# Redesigning an antibody Fv against a DUF2007 domain-containing protein

Target, a DUF2007 domain-containing protein from Rhodospirillales: MKELLRTDNPVLLSWLTARLEGEGIEALVFDAHTSSAYGSGLLALRRRVMVDDDDLPRAKRLLDEVPADDL

Starting Fv, numbered sequentially along each chain: VH: QVQLVQSGAEVKKPGSSVKVSCKASGGVSPLYLISWVRQAPGQGLEYLGWITQQTGTKKYNEKFKGRVTITADKSTSTAYMELSSLRSEDTAVYYCARTEFSLRSLPFTFKYWGQGTMVTVSS VL: DVVMTQSPLSLPVTLGQPASISCRSSQSLVESNSYTYLYWFQQRPGQSPRRLIYKASNRDSGVPDRFSGSGSGTDFTLKISRVEAEDVGVYYCMQSDPELPTFGQGTKLEIK

The predicted pose of the binder on its target:
Amino acid sequence: MKELLRTDNPVLLSWLTARLEGEGIEALVFDAHTSSAYGSGLLALRRRVMVDDDDLPRAKRLLDEVPADDL
Amino acid sequence: QVQLVQSGAEVKKPGSSVKVSCKASGGVSPLYLISWVRQAPGQGLEYLGWITQQTGTKKYNEKFKGRVTITADKSTSTAYMELSSLRSEDTAVYYCARTEFSLRSLPFTFKYWGQGTMVTVSS
Amino acid sequence: DVVMTQSPLSLPVTLGQPASISCRSSQSLVESNSYTYLYWFQQRPGQSPRRLIYKASNRDSGVPDRFSGSGSGTDFTLKISRVEAEDVGVYYCMQSDPELPTFGQGTKLEIK
């Protein structure tokens, strides 16, 4: 298992997991219960999306569908 | 540019339901969410929930969970908000707003807004 | 829930004079990636809200440079350097929690 993405953005997580499933890529999401949205302790990358090593290159290409920053 | 066009004003009786539509057009990215916000007469803005058009994933403000249903039709680029068991205090302008998301942005930036739909609940 | 508190709630201003609106959050909005997820919106009479400022201090495209945002942590300010007649309306701050965004009560700006 390799890390594909870290984020605390629930919309991006929802989209990514659905997109990966649609391509037959199994993904595991860790650390979902430790997210804190407020205070000085919030880290921007709270949840980790993990994919099989063999799926990582294809999964990264799916992330190219998402803009890197705000439009 | 991005346009959000909402369905027309509605007058409803207490205890009934209302369904407001929001059709999205334009924009640079097909990856967006639709949020719903309402504003009672003379009052501030109140968040209801969101839906992603691509996957249908949704989240509700707990205050409205059980009464609000948010759906989307990908083929028509239209989101819907239905509020059931209407009360007089649900009288408000209902807005949809659109956020395009990216790897680094948080959602809910509310850059694009619909024109609003007045829902009046009266006996 | 993060409570956003605006001050003042009513702001009569003479044309051409500066205006300042305060927004305070019940929790710090500073994030580990150095972004502050606070936004300002303008709602002119009879219109939908319009985003003015994103991430505390960045003006949206088409927003006049007489509008500026500042602040961090729990204390934020929207300033208008010289109020014009078209600035009449209600101004809202908003924090962008991924689970539940919340708005301030609004500040009604009027020309006196």

All structures and binding outcomes here were predicted by computer, not measured.

## Trial 1: VH p.Phe101Ile

VH Phe101, in CDR-H3, rested against target Val11, Leu12 and Trp15. With isoleucine there, the modelled interaction got stronger, and this variant became the reference, the design to beat.

Ile101 kept Val11 and Leu12 but left Trp15. The pose shifted, bringing VH Leu31 and Thr52 onto target Val11 and breaking a salt bridge between VL Lys55 and target Asp70. The smaller side chain probably let neighbouring loops settle onto this hydrophobic helix.

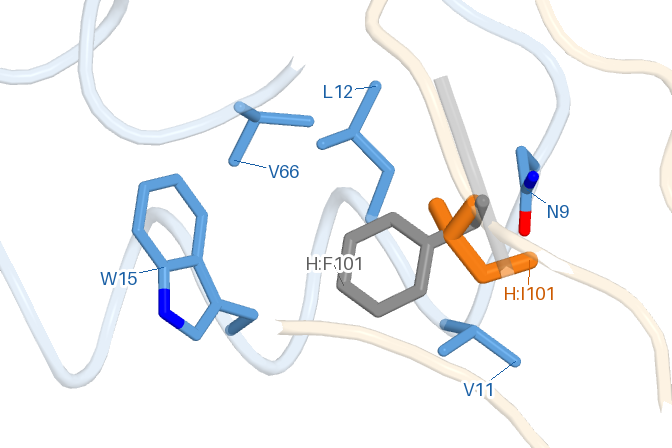
VH p.Phe101Ile near target Val11, Leu12 and Trp15, with the old side chain gray, the new one orange and target residues blue. Dashes in these pictures mark polar contacts in a single prediction; the text counts only contacts that most of the models share.

## Trial 2: VH p.Leu33Val/p.Gln54Tyr/p.Leu106Phe

VH Leu33 grazed target Val11, VH Leu106 grazed target Asn9, and VH Gln54 had no lasting partner. The substitutions were expected to enhance affinity, and all three entered the reference.

Val33 packed against target Val11, Tyr54 against Trp15 and Phe106 against Asp8, while VH Thr55 traded target Trp15 for a hydrogen bond to Ser14. Firmer packing likely helped, though no substitution could be credited individually.

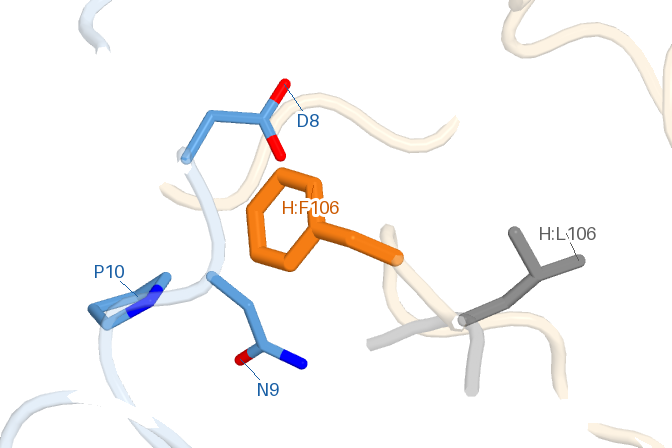
VH p.Leu106Phe beside target Asp8, Asn9 and Pro10.

## Trial 3: VH p.Thr109Ser

VH Thr109, in CDR-H3, made no consistent contact with the target. Trimming it to serine left predicted affinity essentially unchanged, so the reference stood. Ser109 found no partner either, suggesting that the lost methyl group mattered little.

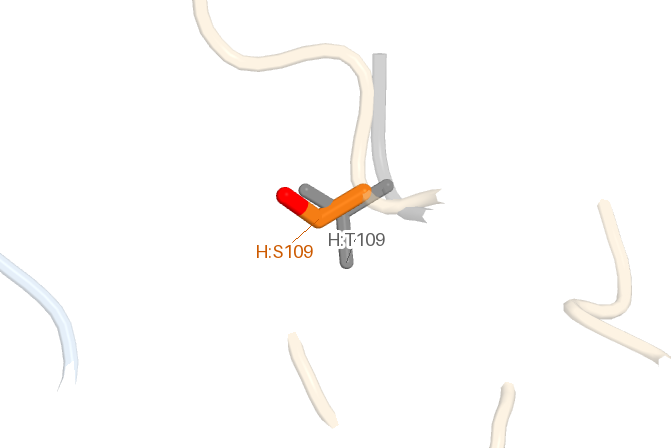
VH p.Thr109Ser, with no target residue near enough to draw.

## Trial 4: VH p.Leu31Gly/p.Thr52Leu/p.Lys111Ala

In CDR-H1, VH Leu31 covered target Val11, Leu12 and Trp15. VH Thr52, in CDR-H2, also met Val11, and VH Lys111 brushed target Leu71. The modelled interaction was about as strong as before, and the substitutions were not kept.

Gly31 only skimmed Trp15 and Ala111 was disengaged, but Leu52 spread across target Val11, Ser14 and Trp15. VH Pro30 also reached Trp15, while VH Ser102 lost its hydrogen bond to target Asp70. Gains and losses apparently cancelled.

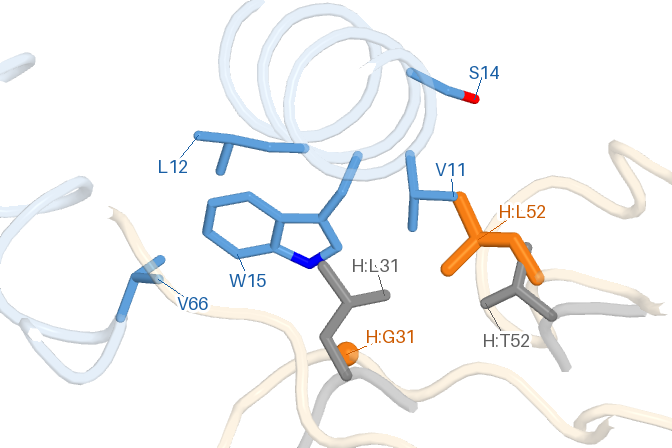
VH p.Leu31Gly/p.Thr52Leu with target Val11, Leu12, Ser14 and Trp15.

## Trial 5: VH p.Thr52Leu

VH Thr52, lying against target Val11, now became leucine on its own. This was expected to reduce affinity, and the reference kept threonine.

Leu52 added target Trp15, but VH Leu31 lost target Val11 and Leu12. The two leucines may have competed for one stretch of helix, which would explain why Leu52 had been tolerated alongside Gly31.

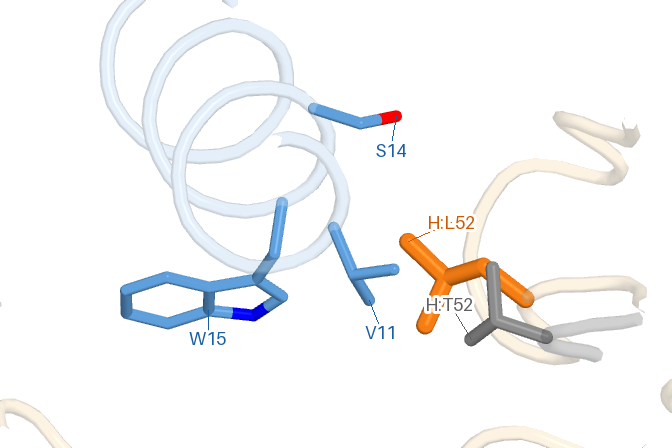
VH p.Thr52Leu facing target Val11, Ser14 and Trp15.

## Trial 6: VH p.Thr52Leu/p.Ser102Phe/p.Phe106Gly

VH Thr52 touched target Val11, and VH Phe106 touched target Asp8. VH Ser102 nestled against target Pro67 and Asp69 and hydrogen-bonded to the Asp70 backbone. The modelled interaction got much weaker, and the variant was dropped.

No reliable pose emerged. Phenylalanine cannot make serine's side-chain hydrogen bond and may have crowded the target's C-terminal loop, although Leu52 or the flexible Gly106 could also have contributed.

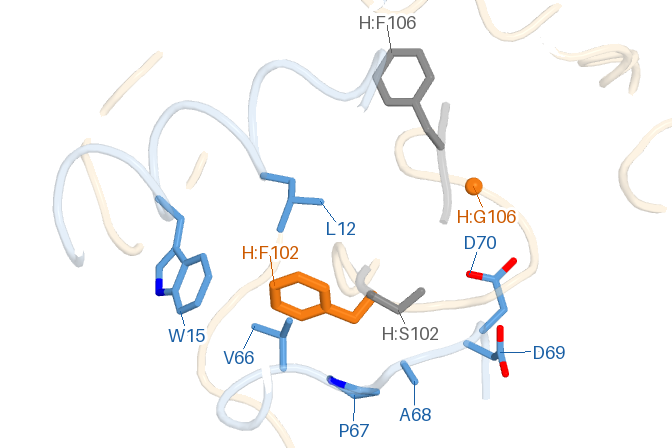
VH p.Ser102Phe/p.Phe106Gly laid onto the reference pose, with target Pro67, Ala68, Asp69 and Asp70.

## Trial 7: VL p.Val30Leu

VL Val30, in CDR-L1, made only glancing contact with target Leu43. Leucine was expected to leave affinity about the same and was not adopted. It formed no persistent contact, so this position was probably too peripheral for a conservative substitution to matter.

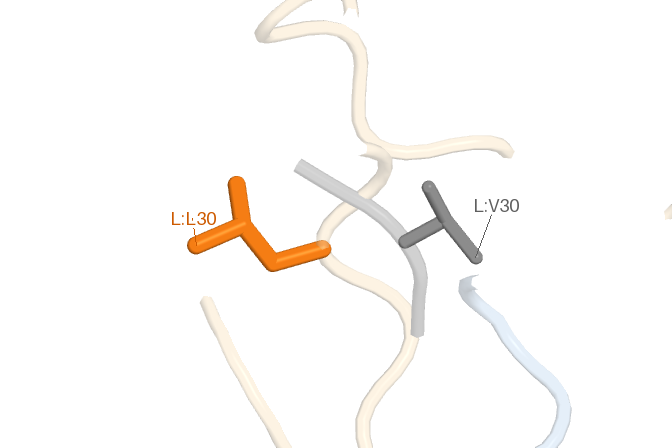
VL p.Val30Leu, with the old binder laid onto the new pose and no target residue close enough to show.

## Trial 8: VH p.Tyr54Ala/p.Leu103Val/p.Phe106Met

VH Tyr54 and Phe106 leaned on target Trp15 and Asp8, respectively. VH Leu103 sat among target Leu12, Leu63, Val66 and Ala68, with a backbone hydrogen bond to Pro67. Predicted affinity hardly moved, and the reference stayed.

Val103 retained Leu63, Ala68 and the backbone bond, whereas Ala54 and Met106 made only faint contacts. The thinner packing did not explain the even result, though the surviving backbone bond may have kept CDR-H3 anchored.

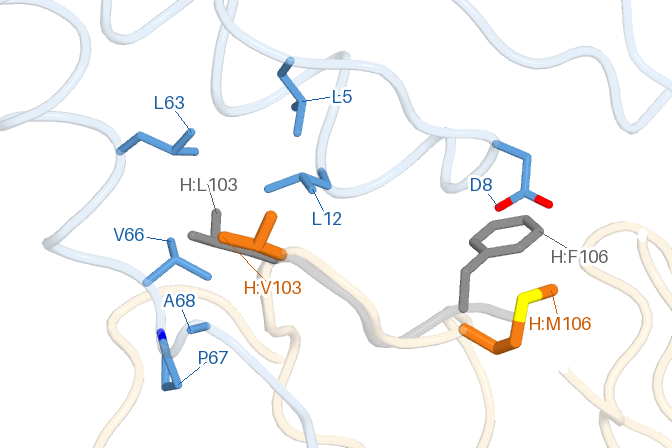
VH p.Leu103Val/p.Phe106Met among target Asp8, Leu12, Leu63, Val66, Pro67 and Ala68.

## Trial 9: VH p.Leu31Gly/p.Thr52Leu/p.Arg104Ser

VH Leu31 and Thr52 shared the helix around target Val11. VH Arg104 formed a salt bridge with target Asp69 and a backbone hydrogen bond with Ala68. Together the substitutions strengthened the modelled interaction, giving a new reference.

In a shifted pose, Gly31 receded and Leu52 covered target Val11, Ser14 and Trp15. Ser104 kept the Ala68 bond, hydrogen-bonded to Asp69 and used its backbone to reach target Asn9. Trial 4 had shared the first two substitutions, so the difference probably lay in the compact Ser104, in retaining VH Lys111, or both.

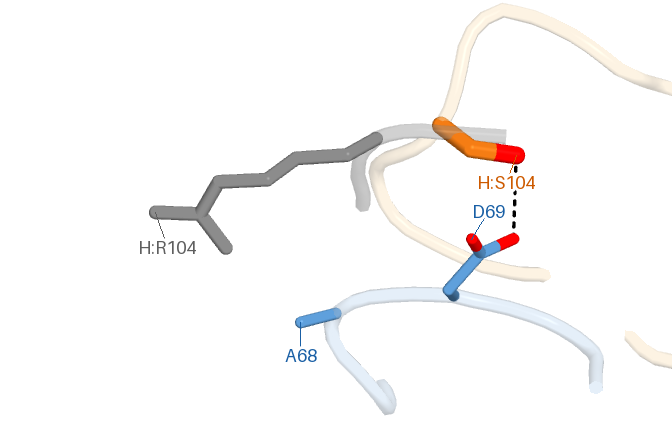
VH p.Arg104Ser next to target Ala68 and Asp69.

## Trial 10: VH p.Lys111Ala and VL p.Tyr35Asn/p.Pro98Glu

VH Lys111 now lay along target Leu71 and hydrogen-bonded to its backbone, while neither VL residue held the target. The set was expected to reduce affinity sharply and was discarded.

Ala111 lost Leu71, VL Asn35 stayed unengaged, and VL Glu98 just reached target Pro10. VH Glu100 and Ser102 both lost hydrogen bonds to target Asp70. Lys111 may have become more important since trial 4, when it scarcely met the target, but the VL substitutions could not be ruled out.

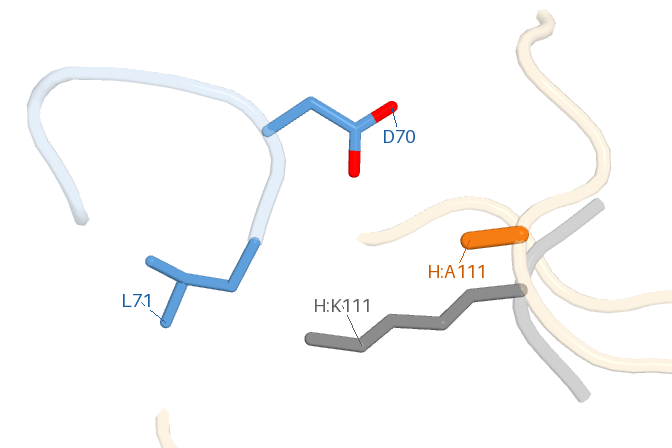
VH p.Lys111Ala with target Asp70 and Leu71.

## Trial 11: VH p.Val33Leu/p.Ser102Phe/p.Pro107Met

VH Val33 and Pro107 both contacted target Val11, and VH Ser102 fitted against target Pro67, Asp69 and Asp70. A far weaker modelled interaction followed, leaving the reference in place.

The variant could not be positioned with confidence. Phe102 had now appeared in two steep declines, hinting that the site lacked room for a ring, though it was never tested alone.

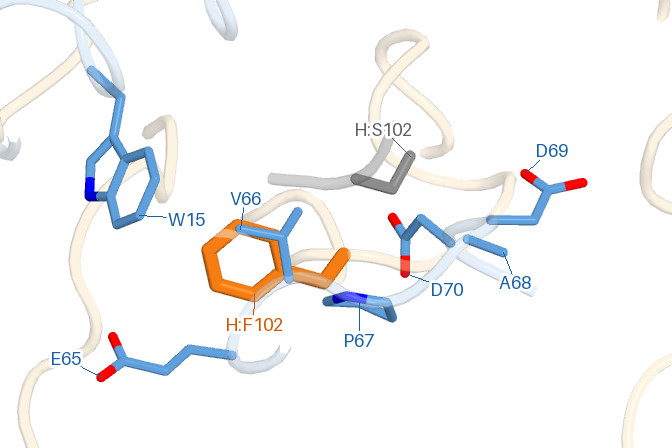
VH p.Ser102Phe overlaid on the reference pose, near target Trp15 and Glu65 through Asp70.

## Trial 12: VH p.Leu103Met/p.Ser104Ile/p.Pro107Phe

VH Leu103 packed against target Leu12, Val66 and Ala68, VH Ser104 bonded to target Asn9, Ala68 and Asp69, and VH Pro107 met target Val11. These substitutions were expected to reduce affinity greatly, and none was kept.

The pose was too uncertain to show contacts. Isoleucine removed the hydroxyl suited to Asp69, and the added bulk may have distorted a closely fitted CDR-H3.

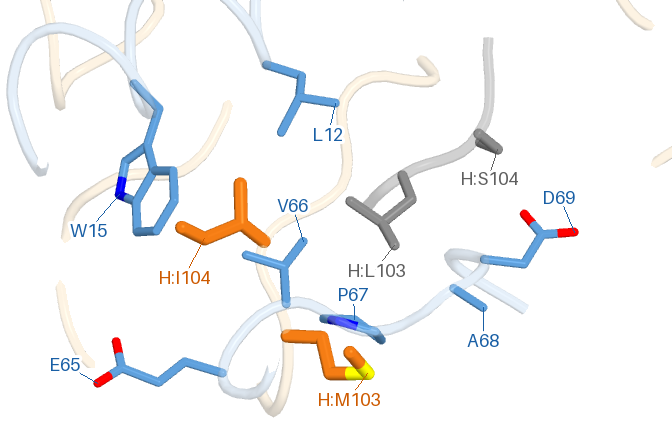
VH p.Leu103Met/p.Ser104Ile placed on the reference pose, with target Leu12, Val66, Ala68 and Asp69.

## Trial 13: VH p.Tyr54Leu/p.Ile101Phe/p.Lys111His

VH Tyr54 spanned target Trp15, Ala18 and Arg19, VH Ile101 touched target Val11, and VH Lys111 held target Leu71. The modelled interaction weakened markedly, so the reference was retained.

No dependable structure resulted. Restoring Phe101 may have undone the benefit from trial 1, and histidine may have been too short to reach Leu71. The role of Leu54 was unclear, since trial 8 had tolerated losing that ring.

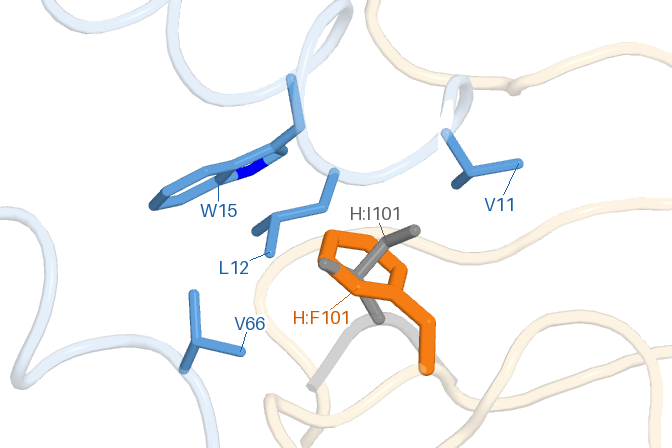
VH p.Ile101Phe beside target Val11, Leu12, Trp15 and Val66.

## Trial 14: VH p.Ser105Lys/p.Pro107Ser and VL p.Ser96Gly/p.Asp97Phe

VH Ser105 hydrogen-bonded to target Asp8, and VH Pro107 rested on target Val11. VL Ser96 and Asp97, in CDR-L3, had no stable contacts with the target. The combination was expected to enhance affinity and became the reference.

Lys105 formed a salt bridge with Asp8, while Ser107 and both VL residues lacked lasting target partners. VH Phe106 picked up target Val11 as VH Val33, Trp50 and Ile101 left it. The charge pair was a plausible source of the gain, but the other substitutions may have helped by reshaping the loops.

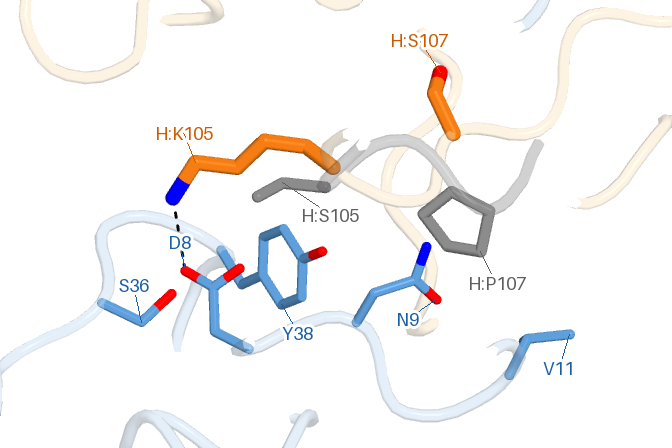
VH p.Ser105Lys/p.Pro107Ser near target Asp8, Asn9 and Val11.

## Trial 15: VH p.Thr57Leu/p.Lys58Pro/p.Phe110Leu

VH Thr57, in CDR-H2, hydrogen-bonded to target Ser14, whereas VH Lys58 and Phe110 did not consistently touch the target. The modelled interaction became much weaker, and the variant was set aside.

Without a trustworthy pose, the cause remained open. Leu57 lacked the hydroxyl for Ser14, Pro58 may have strained the backbone, and Leu110 may have loosened the base of CDR-H3.

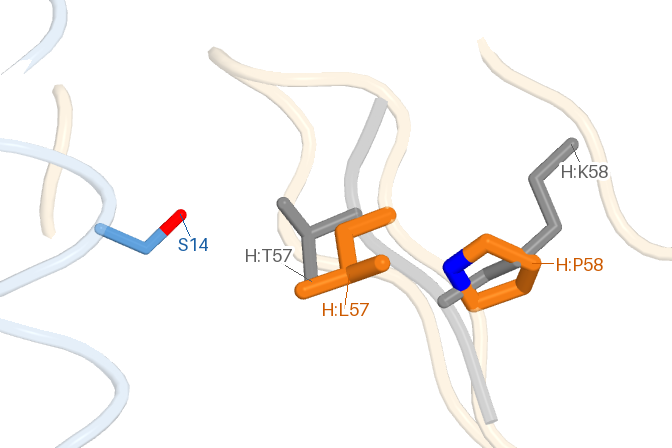
VH p.Thr57Leu/p.Lys58Pro superimposed on the reference pose, with target Ser14.

## The resulting design

The best design overall came from trial 14: VH: QVQLVQSGAEVKKPGSSVKVSCKASGGVSPGYVISWVRQAPGQGLEYLGWILQYTGTKKYNEKFKGRVTITADKSTSTAYMELSSLRSEDTAVYYCARTEISLSKFSFTFKYWGQGTMVTVSS VL: DVVMTQSPLSLPVTLGQPASISCRSSQSLVESNSYTYLYWFQQRPGQSPRRLIYKASNRDSGVPDRFSGSGSGTDFTLKISRVEAEDVGVYYCMQGFPELPTFGQGTKLEIK

It carried VH p.Leu31Gly/p.Leu33Val/p.Thr52Leu/p.Gln54Tyr/p.Phe101Ile/p.Arg104Ser/p.Ser105Lys/p.Leu106Phe/p.Pro107Ser and VL p.Ser96Gly/p.Asp97Phe. Its modelled interaction was far stronger than that of the starting Fv, with moderate confidence in the predicted interface.

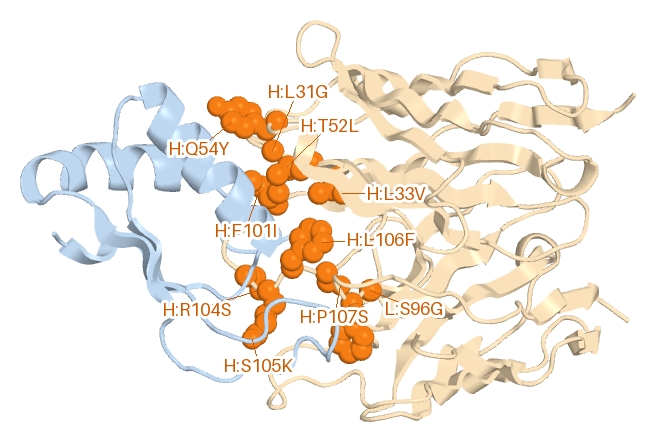
The whole final complex, with the target pale blue, the binder pale orange and side chains that differ from the start as orange spheres.

## What this target wants from a binder

The predictions favored hydrophobic cover for the helix bearing target Val11 and Trp15, supplied by VH Pro30, Leu52, Tyr54, Ile101 and Phe106. Isoleucine suited VH position 101 better than phenylalanine, and Leu52 fared well only alongside Gly31. At the edge of this patch, VH Thr55 and Thr57 offered hydroxyls to target Ser14.

Along the target's acidic C-terminal loop, they favored small polar residues at VH 102 and 104, flanking an aliphatic residue at 103 whose backbone paired with target Pro67. Lysines completed the interface: VH Lys105 met target Asp8, VL Lys55 met target Asp69, and VH Lys111 lay against target Leu71.

The predictions disfavored leucines at both VH 31 and 52. They also argued against bulky hydrophobic residues at VH 102, 104 and 107, and against replacing VH Thr57 or an engaged Lys111, although that evidence came only from combined substitutions.